Designing an antibody Fv against a YruB-family glutaredoxin-like protein

The target was a glutaredoxin-like protein of the YruB family. The site spanned the region around its Cys-Pro-Tyr-Cys motif, a helix, a methionine-bearing loop and a hydrophobic strand.

Target sequence: MTESSVQNQASEISTVKVYSTPVCPYCQMAKDFLKKNNIAYQEIDVSKNEQSFQEMVQRSGQMGVPVLDVKGTIVVGFNRRAIAQLLDIQLDL

Starting Fv: VH: EVQLVESGGGLVQPGGSLRLSCAASGYTFSDYAIHWVRQAPGKGLEWIGGINPRFNITIFSPKFKGRFTISADTSKNTAYLQMNSLRAEDTAVYYCARPLFGSPFDYWGQGTLVTVSS VL: DIQMTQSPSSLSASVGDRVTITCRASSSDIVFPVHWYQQKPGKAPKLLIYSDSYLQSGVPSRFSGSRSGTDFTLTISSLQPEDFATYYCQQSYRLSTFGQGTKVEIK

Backbone model:
Amino acid sequence: MTESSVQNQASEISTVKVYSTPVCPYCQMAKDFLKKNNIAYQEIDVSKNEQSFQEMVQRSGQMGVPVLDVKGTIVVGFNRRAIAQLLDIQLDL
Amino acid sequence: EVQLVESGGGLVQPGGSLRLSCAASGYTFSDYAIHWVRQAPGKGLEWIGGINPRFNITIFSPKFKGRFTISADTSKNTAYLQMNSLRAEDTAVYYCARPLFGSPFDYWGQGTLVTVSS
Amino acid sequence: DIQMTQSPSSLSASVGDRVTITCRASSSDIVFPVHWYQQKPGKAPKLLIYSDSYLQSGVPSRFSGSRSGTDFTLTISSLQPEDFATYYCQQSYRLSTFGQGTKVEIK
């Protein structure tokens, strides 16, 4: 699989990125919320790759996870209401 | 049990330097950032900066960049705050804190007092 | 930099009163969480509310948090004597900043 082929698949999958680590419960909650609402996302494990961690820090100005890129808007932490508003998801109250 | 213990505070003259330590235990040190926050007597909380010890990447408040540096030694589970060119207004209790994954600080040390006085 | 302006700077209230503390962020076009801390004299801060409205484990249910746009609110529904403390809001989206604090005094 070429890098070009991988990039095309990533761009077709989602307008949402989730920066996460394996040990992060709130990252799992964020991913579960997106899955329940049929939102495709790219998961980026920042514990494995310094470049990905640096990207997250540059984009969010902080070092914690999760960080979501929702259609170009950075959401720090799992803010269910904010994510739903940005994605036009109706929340059950 | 997660614990953070600051040490290295004390009396220092203006223009001097001091290194604070934050010894961490009860968790995998490289999995979490360590931040430094200070509080001048009778004043509010002021964020200084933080470090990711896995990648040795730091972020700083612009106020402290250049005078203060942050480092970590993963073999000792310890983060450090090096303070240079100290001024009277740097007198404060210095805390280290560990962020909960989404960035709130859920664990804090007890603080160590730095007094900058002639 | 995102500035967090906290109000009031101090207040006095009686046991049982509803207390409201507000933080206002300087930016409206970025989505970020706000966290709330309680600090008693001589002690380190203690996390109360994270991500605007989630209660930290062990924190009494009389504490709640909410947001409306760039206004963030901490509410104590029925003030107790142990709630005498200073309260801080925090954003950590970009170059973490704390509000100036609100000292709550029991009348």

All structures and binding outcomes here were computational estimates, and none was measured. Numbering is sequential along each chain. Antibody residues are marked heavy or light, and unmarked residues belong to the target.

Trial 1 combined heavy F55A+G102D with light Y93W+L95V. Heavy Phe55 had rested on Asn49, Glu50 and Phe53, and light Tyr93 on Ser60, Ile74 and Val76. Heavy Gly102 and light Leu95 had made backbone hydrogen bonds to Val65 and Gly61, respectively. The variant scored far below the start and gave no reliable structure to explain why.

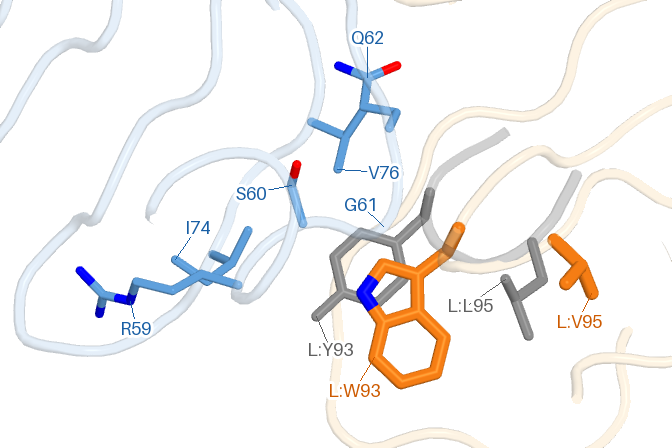
Light Y93W+L95V near Ser60, Gly61 and Ile74, with old side chains gray, new ones orange and target residues blue. The close-ups each come from a single predicted structure, whose polar contacts are dashed; a bond that most other predictions lack is treated as absent in the text.

Trial 2 tried heavy F55K with light Y50M+Y93M, replacing the same two aromatics plus light Tyr50, which had packed against and hydrogen-bonded to Tyr26. Predicted binding was much worse. No dependable pose emerged, though losing three contacting rings was a plausible cause.

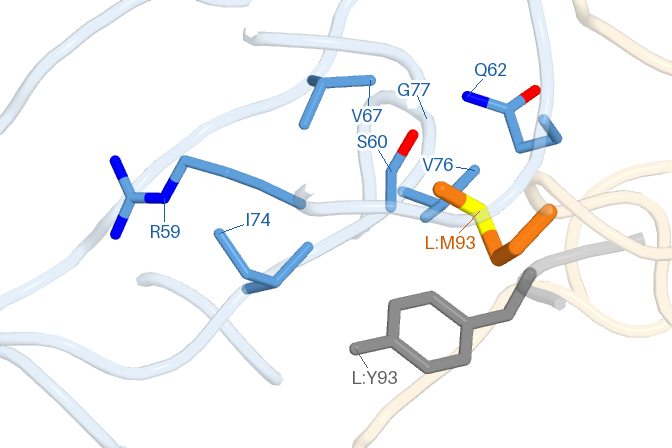
Light Y93M laid onto the earlier pose, near Ser60, Ile74 and Val76.

Trial 3 made heavy F55I+L100F+F101Y+G102S. Heavy Leu100 had touched Tyr26, while heavy Phe101 had covered Cys24, Pro25, Tyr26 and Val65. The set was predicted to be severely damaging, and the complex was too uncertain to interpret.

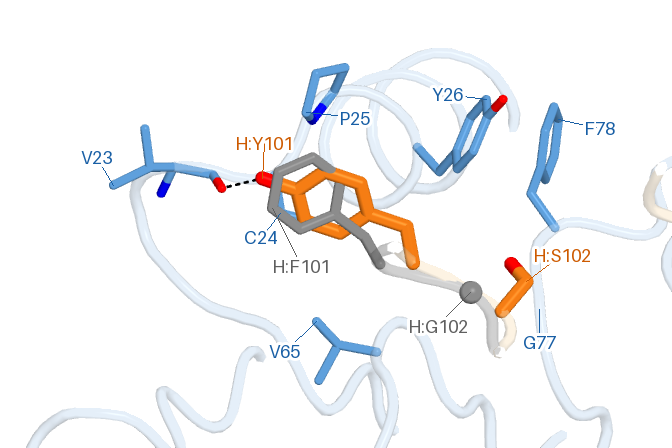
Heavy F101Y+G102S beside Cys24, Pro25, Tyr26 and Val65.

Trial 4 joined heavy P99L+G102M to light S92A. Heavy Pro99 had lacked a stable contact, heavy Gly102 had offered only its backbone bond, and light Ser92 had grazed Gln62. This design scored far above the start and became the current lead. Heavy Leu99 reached Met63, and heavy Met102 kept the Val65 bond while nestling against Tyr26, Pro66, Gly77 and Phe78. Light Ala92 stayed peripheral. Covering more hydrophobic surface probably helped, although no change was tested alone.

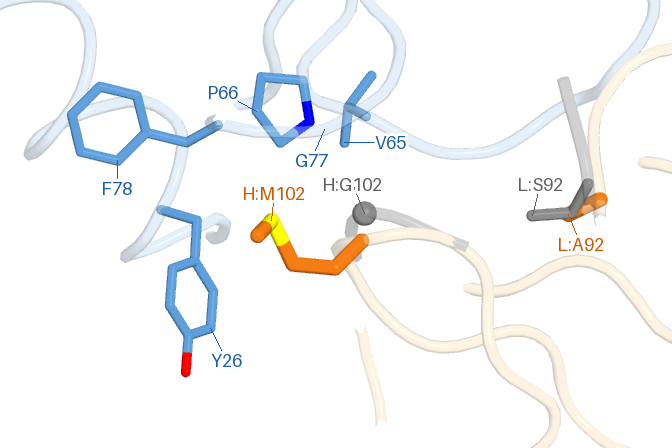
Heavy G102M and light S92A, with Tyr26, Val65, Pro66 and Phe78.

Trial 5 introduced heavy I51P and light V31D+L95Y. Heavy Ile51 had brushed Met63, and light Leu95 Gly61. Light Val31 had made backbone bonds to Ile74 and Val76 while contacting Val75 and Ala82. The variant was expected to be a much weaker binder and could not be placed reliably. Charge beside the hydrophobic strand, or backbone strain from proline, may have contributed.

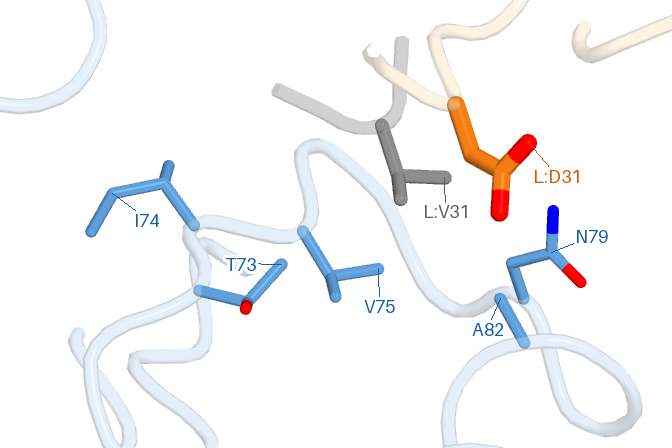
Light V31D laid onto the earlier pose, near Ile74, Val75 and Ala82.

Trial 6 tested heavy F55T+I59F+S103Y. Heavy Phe55 had lain against Ser47, Asn49, Glu50 and Phe53, heavy Ile59 had touched Met63, and heavy Ser103 had hydrogen-bonded to Gln62. It scored far below the current lead. The antibody sat differently, with heavy Thr55 on Val57 and both new rings making only glancing contact, suggesting that the earlier fit no longer worked.

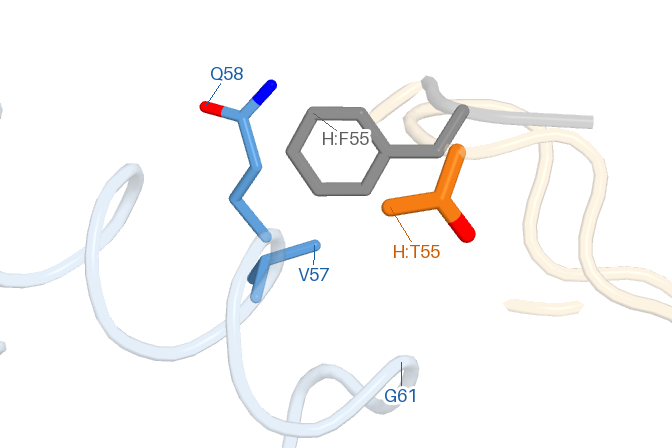
Heavy F55T near Val57, Gln58 and Gly61, with the old binder laid onto the new pose.

Trial 7 paired heavy N52M+F101Y with light F32L+P33N. Heavy Asn52 had contacted Phe53 and Met63, and heavy Phe101 Val23, Cys24 and Pro25. Light Pro33 had rested on Val76, which light Phe32 skimmed. The design was predicted to bind worse. Heavy Met52 kept the same partners, while heavy Tyr101 and light Asn33 hydrogen-bonded to the backbones of Val23 and Val76, respectively. Those bonds may not have repaid the cost of stripping water from polar groups.

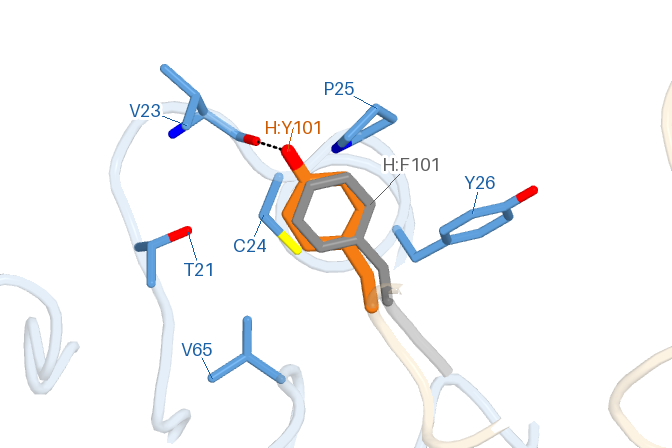
Heavy F101Y beside Val23, Cys24 and Pro25.

Trial 8 repeated heavy N52M+F101Y and added heavy M102D, replacing the side chain lodged among Tyr26, Pro66, Gly77 and Phe78. This was predicted to be highly damaging. Heavy Asp102 retained only Tyr26 and the Val65 bond, and light Val31 lost its backbone bonds. The steeper fall than in trial 7 suggested that this nonpolar patch disfavored a short, charged residue, though the light chains also differed.

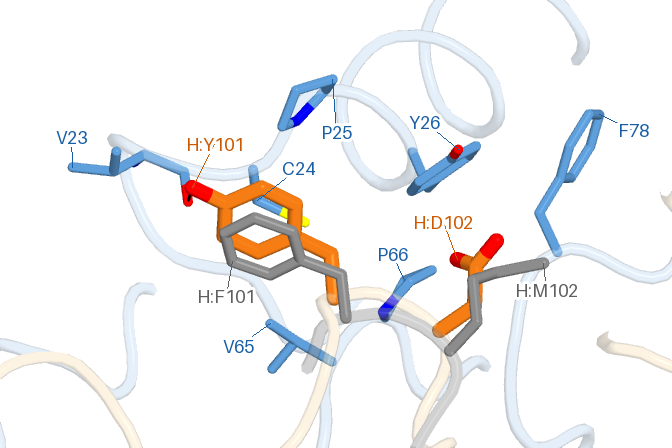
Heavy F101Y+M102D near Tyr26, Val65, Pro66 and Phe78.

Trial 9 made light D29E+Y54H+Y93F. Light Asp29 had grazed Thr73, light Tyr54 had lacked a consistent partner, and light Tyr93 had leaned on Ser60. The changes were predicted to be tolerated, scoring about level, and were not kept. Light Phe93 still met Ser60, so the hydroxyl seemed dispensable, and the other two positions remained marginal.

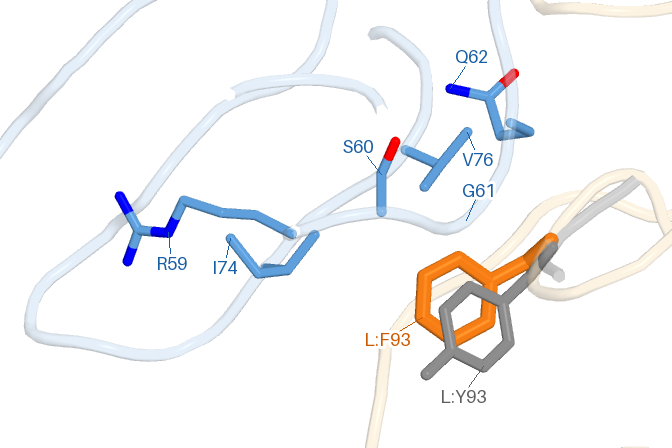
Light Y93F beside Ser60, Gly61 and Gln62.

Trial 10 combined heavy L99V+F101Y+S103R with light V31L. The old residues had engaged Met63, the cysteine region, Gln62 and the strand, respectively. Predicted binding was far worse. Heavy Val99 lost Met63, heavy Arg103 lost the Gln62 bond, and light Leu31 kept only Ala82. These losses probably outweighed heavy Tyr101's new bond to Val23.

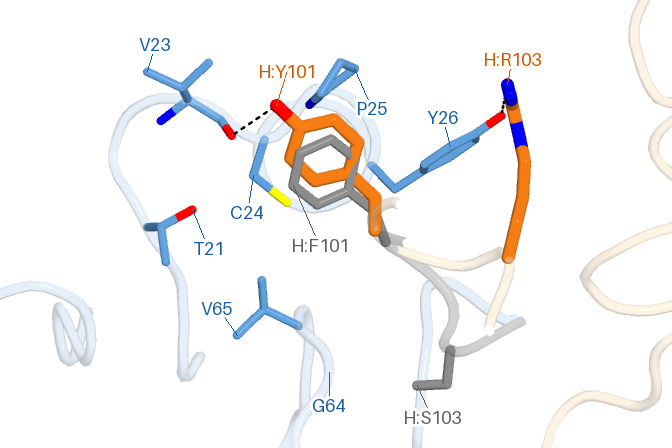
Heavy F101Y+S103R near Val23, Cys24 and Tyr26.

Trial 11 brought together heavy N52M and light S53D+Y93G+L95G. Heavy Asn52 had touched Phe53 and Met63, and light Tyr93 Ser60. Light Leu95 had skimmed Gly61, while light Ser53 had no regular partner. The result was expected to be a stronger binder and became the current lead. Heavy Met52 kept both contacts, and light Asp53 remained unengaged. Light Gly95 formed a backbone bond with Gly61, and light Arg94 traded its own Gly61 bond for one to the Arg59 backbone. The glycines may have let the loop settle more comfortably, but their effect was not isolated.

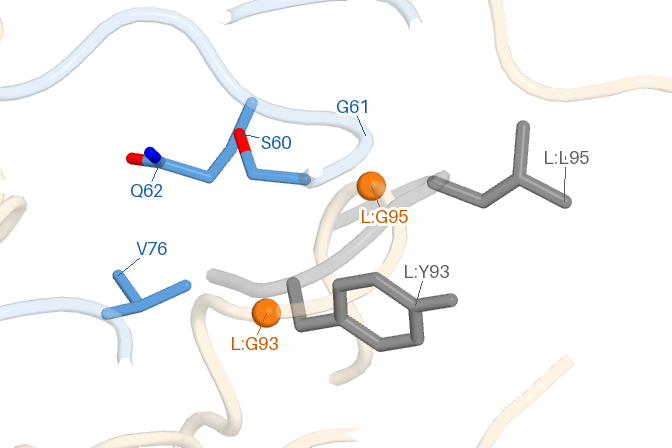
Light Y93G+L95G beside Ser60, Gly61 and Gln62.

Trial 12 tried heavy G50F with light P33Y+Y50W. Heavy Gly50 had just reached Met63, light Pro33 had covered Val76, and light Tyr50 had bonded to Tyr26. It scored far below the current lead. Heavy Phe50 met Gln62 and Met63, and light Tyr33 bonded to the Phe78 and Asn79 backbones. However, the Tyr26 bond vanished, heavy Leu99 left Met63, and heavy Phe101 left Val23 and Cys24. The added bulk apparently displaced existing contacts.

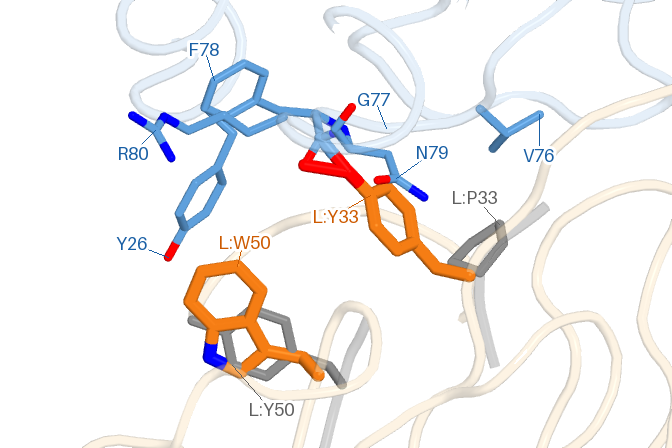
Light P33Y+Y50W near Tyr26, Val76, Phe78 and Asn79.

Trial 13 made heavy R54L+S103N and light Y50F+G93D. Heavy Arg54 had brushed Ser47, and light Gly93 the region around Gly61. Heavy Ser103 had bonded to Gln62, and light Tyr50 to Tyr26. The variant was expected to be a weaker binder. Heavy Leu54 settled on Ser47 and heavy Asn103 preserved the Gln62 bond, but light Phe50 lacked the hydroxyl for Tyr26 and light Arg94 released Arg59. Those missing bonds possibly explained the decline.

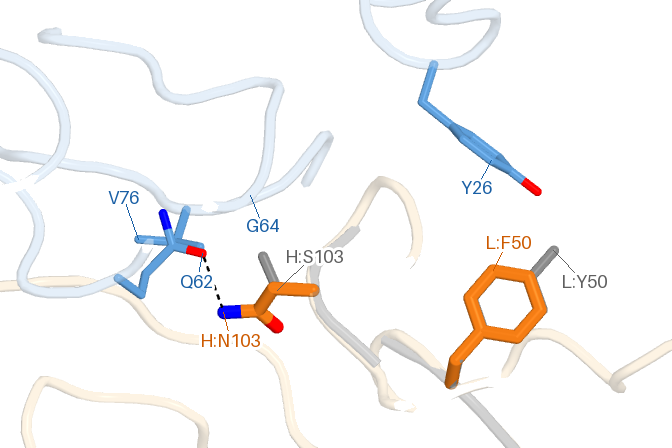
Heavy S103N and light Y50F, with Tyr26 and Gln62.

Trial 14 tested heavy A33L+I59V+S103N with light G93H. Heavy Ala33 and heavy Ile59 had both flanked Met63, while the other two had lain by Gln62. Binding was predicted to be much worse. The new heavy residues kept their partners, but heavy Met52 and heavy Leu99 lost Met63, perhaps because the reshaped pocket held it differently.

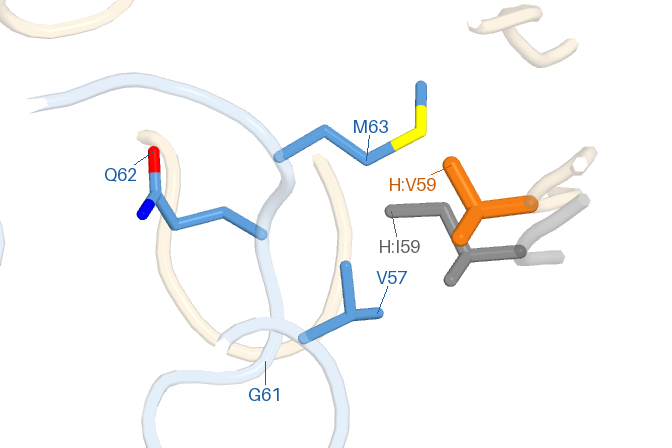
Heavy I59V near Val57, Gln62 and Met63.

Trial 15 paired heavy G50L+F101L with light R94K. Heavy Gly50 had bordered Met63, heavy Phe101 had covered Val23, Cys24, Pro25 and Val65, and light Arg94 had bonded to Arg59. The combination was predicted to be severely damaging. Heavy Leu50 pressed on Met63, heavy Leu101 gave up the ring's packing and took the Val65 bond from heavy Met102, and the Gln62 and Arg59 bonds disappeared. The heavy CDR3 loop had probably shifted.

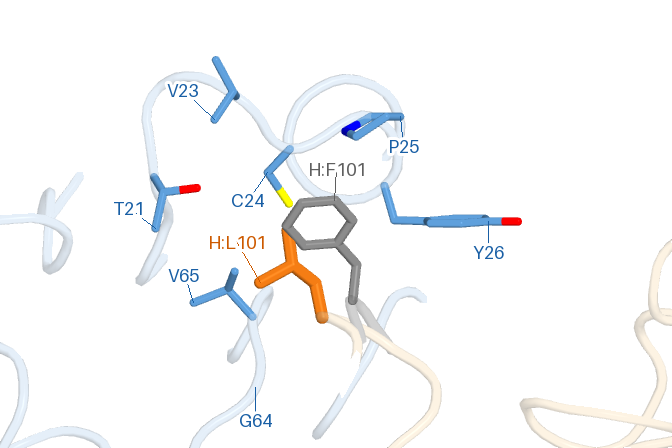
Heavy F101L beside Val23, Cys24, Pro25 and Val65.

Trial 16 combined heavy G50F+S103T with light I30Y+R94Y, at positions that had met Met63, Gln62, Ile74 and Arg59, respectively. It scored far below the current lead. Without a trustworthy pose, crowding near Met63 was only a guess.

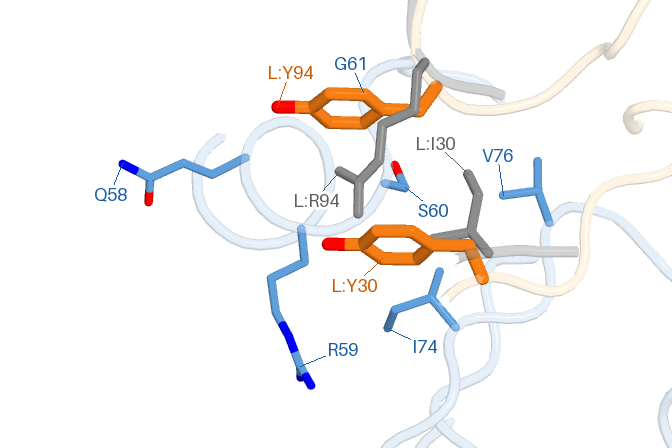
Light I30Y+R94Y near Arg59, Gly61 and Ile74.

The best design came from trial 11 and was predicted to bind far better than the start. It carried heavy N52M+P99L+G102M and light S53D+S92A+Y93G+L95G.

Final Fv: VH: EVQLVESGGGLVQPGGSLRLSCAASGYTFSDYAIHWVRQAPGKGLEWIGGIMPRFNITIFSPKFKGRFTISADTSKNTAYLQMNSLRAEDTAVYYCARLLFMSPFDYWGQGTLVTVSS VL: DIQMTQSPSSLSASVGDRVTITCRASSSDIVFPVHWYQQKPGKAPKLLIYSDDYLQSGVPSRFSGSRSGTDFTLTISSLQPEDFATYYCQQAGRGSTFGQGTKVEIK

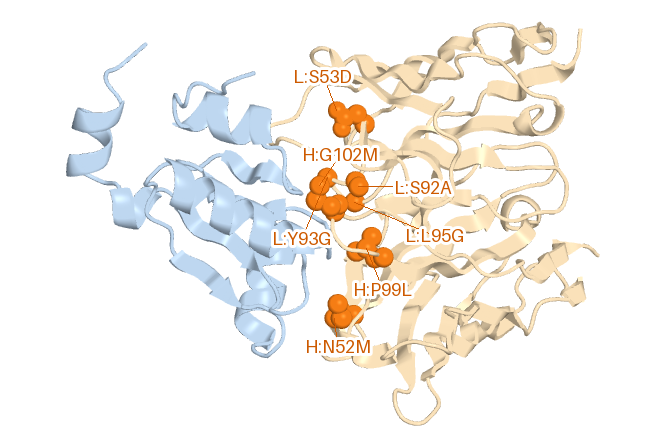
The final complex, with the target pale blue, the binder pale orange and side chains that differ from the start as orange spheres.

Because changes came in groups, preferences at single positions were inferences. The predictions favored a long, nonpolar side chain at heavy 102 against Tyr26, Pro66 and Phe78, with its backbone bonded to Val65. They also favored a hydrophobic pocket for Met63, built from heavy Ala33, Met52, Ile59 and Leu99, and phenylalanines at heavy 55 and 101 over the helix and cysteine region. Light Val31 and light Pro33 suited the strand, light Tyr50 and heavy Ser103 supplied hydrogen bonds, and glycines around light Arg94 suited the backbone from Arg59 to Gly61.

The predictions disfavored designs with extra bulk at heavy 33 or 50, aspartate at heavy 102 or light 31, or replacements for heavy Phe55, heavy Phe101 or light Tyr50, even when new hydrogen bonds appeared.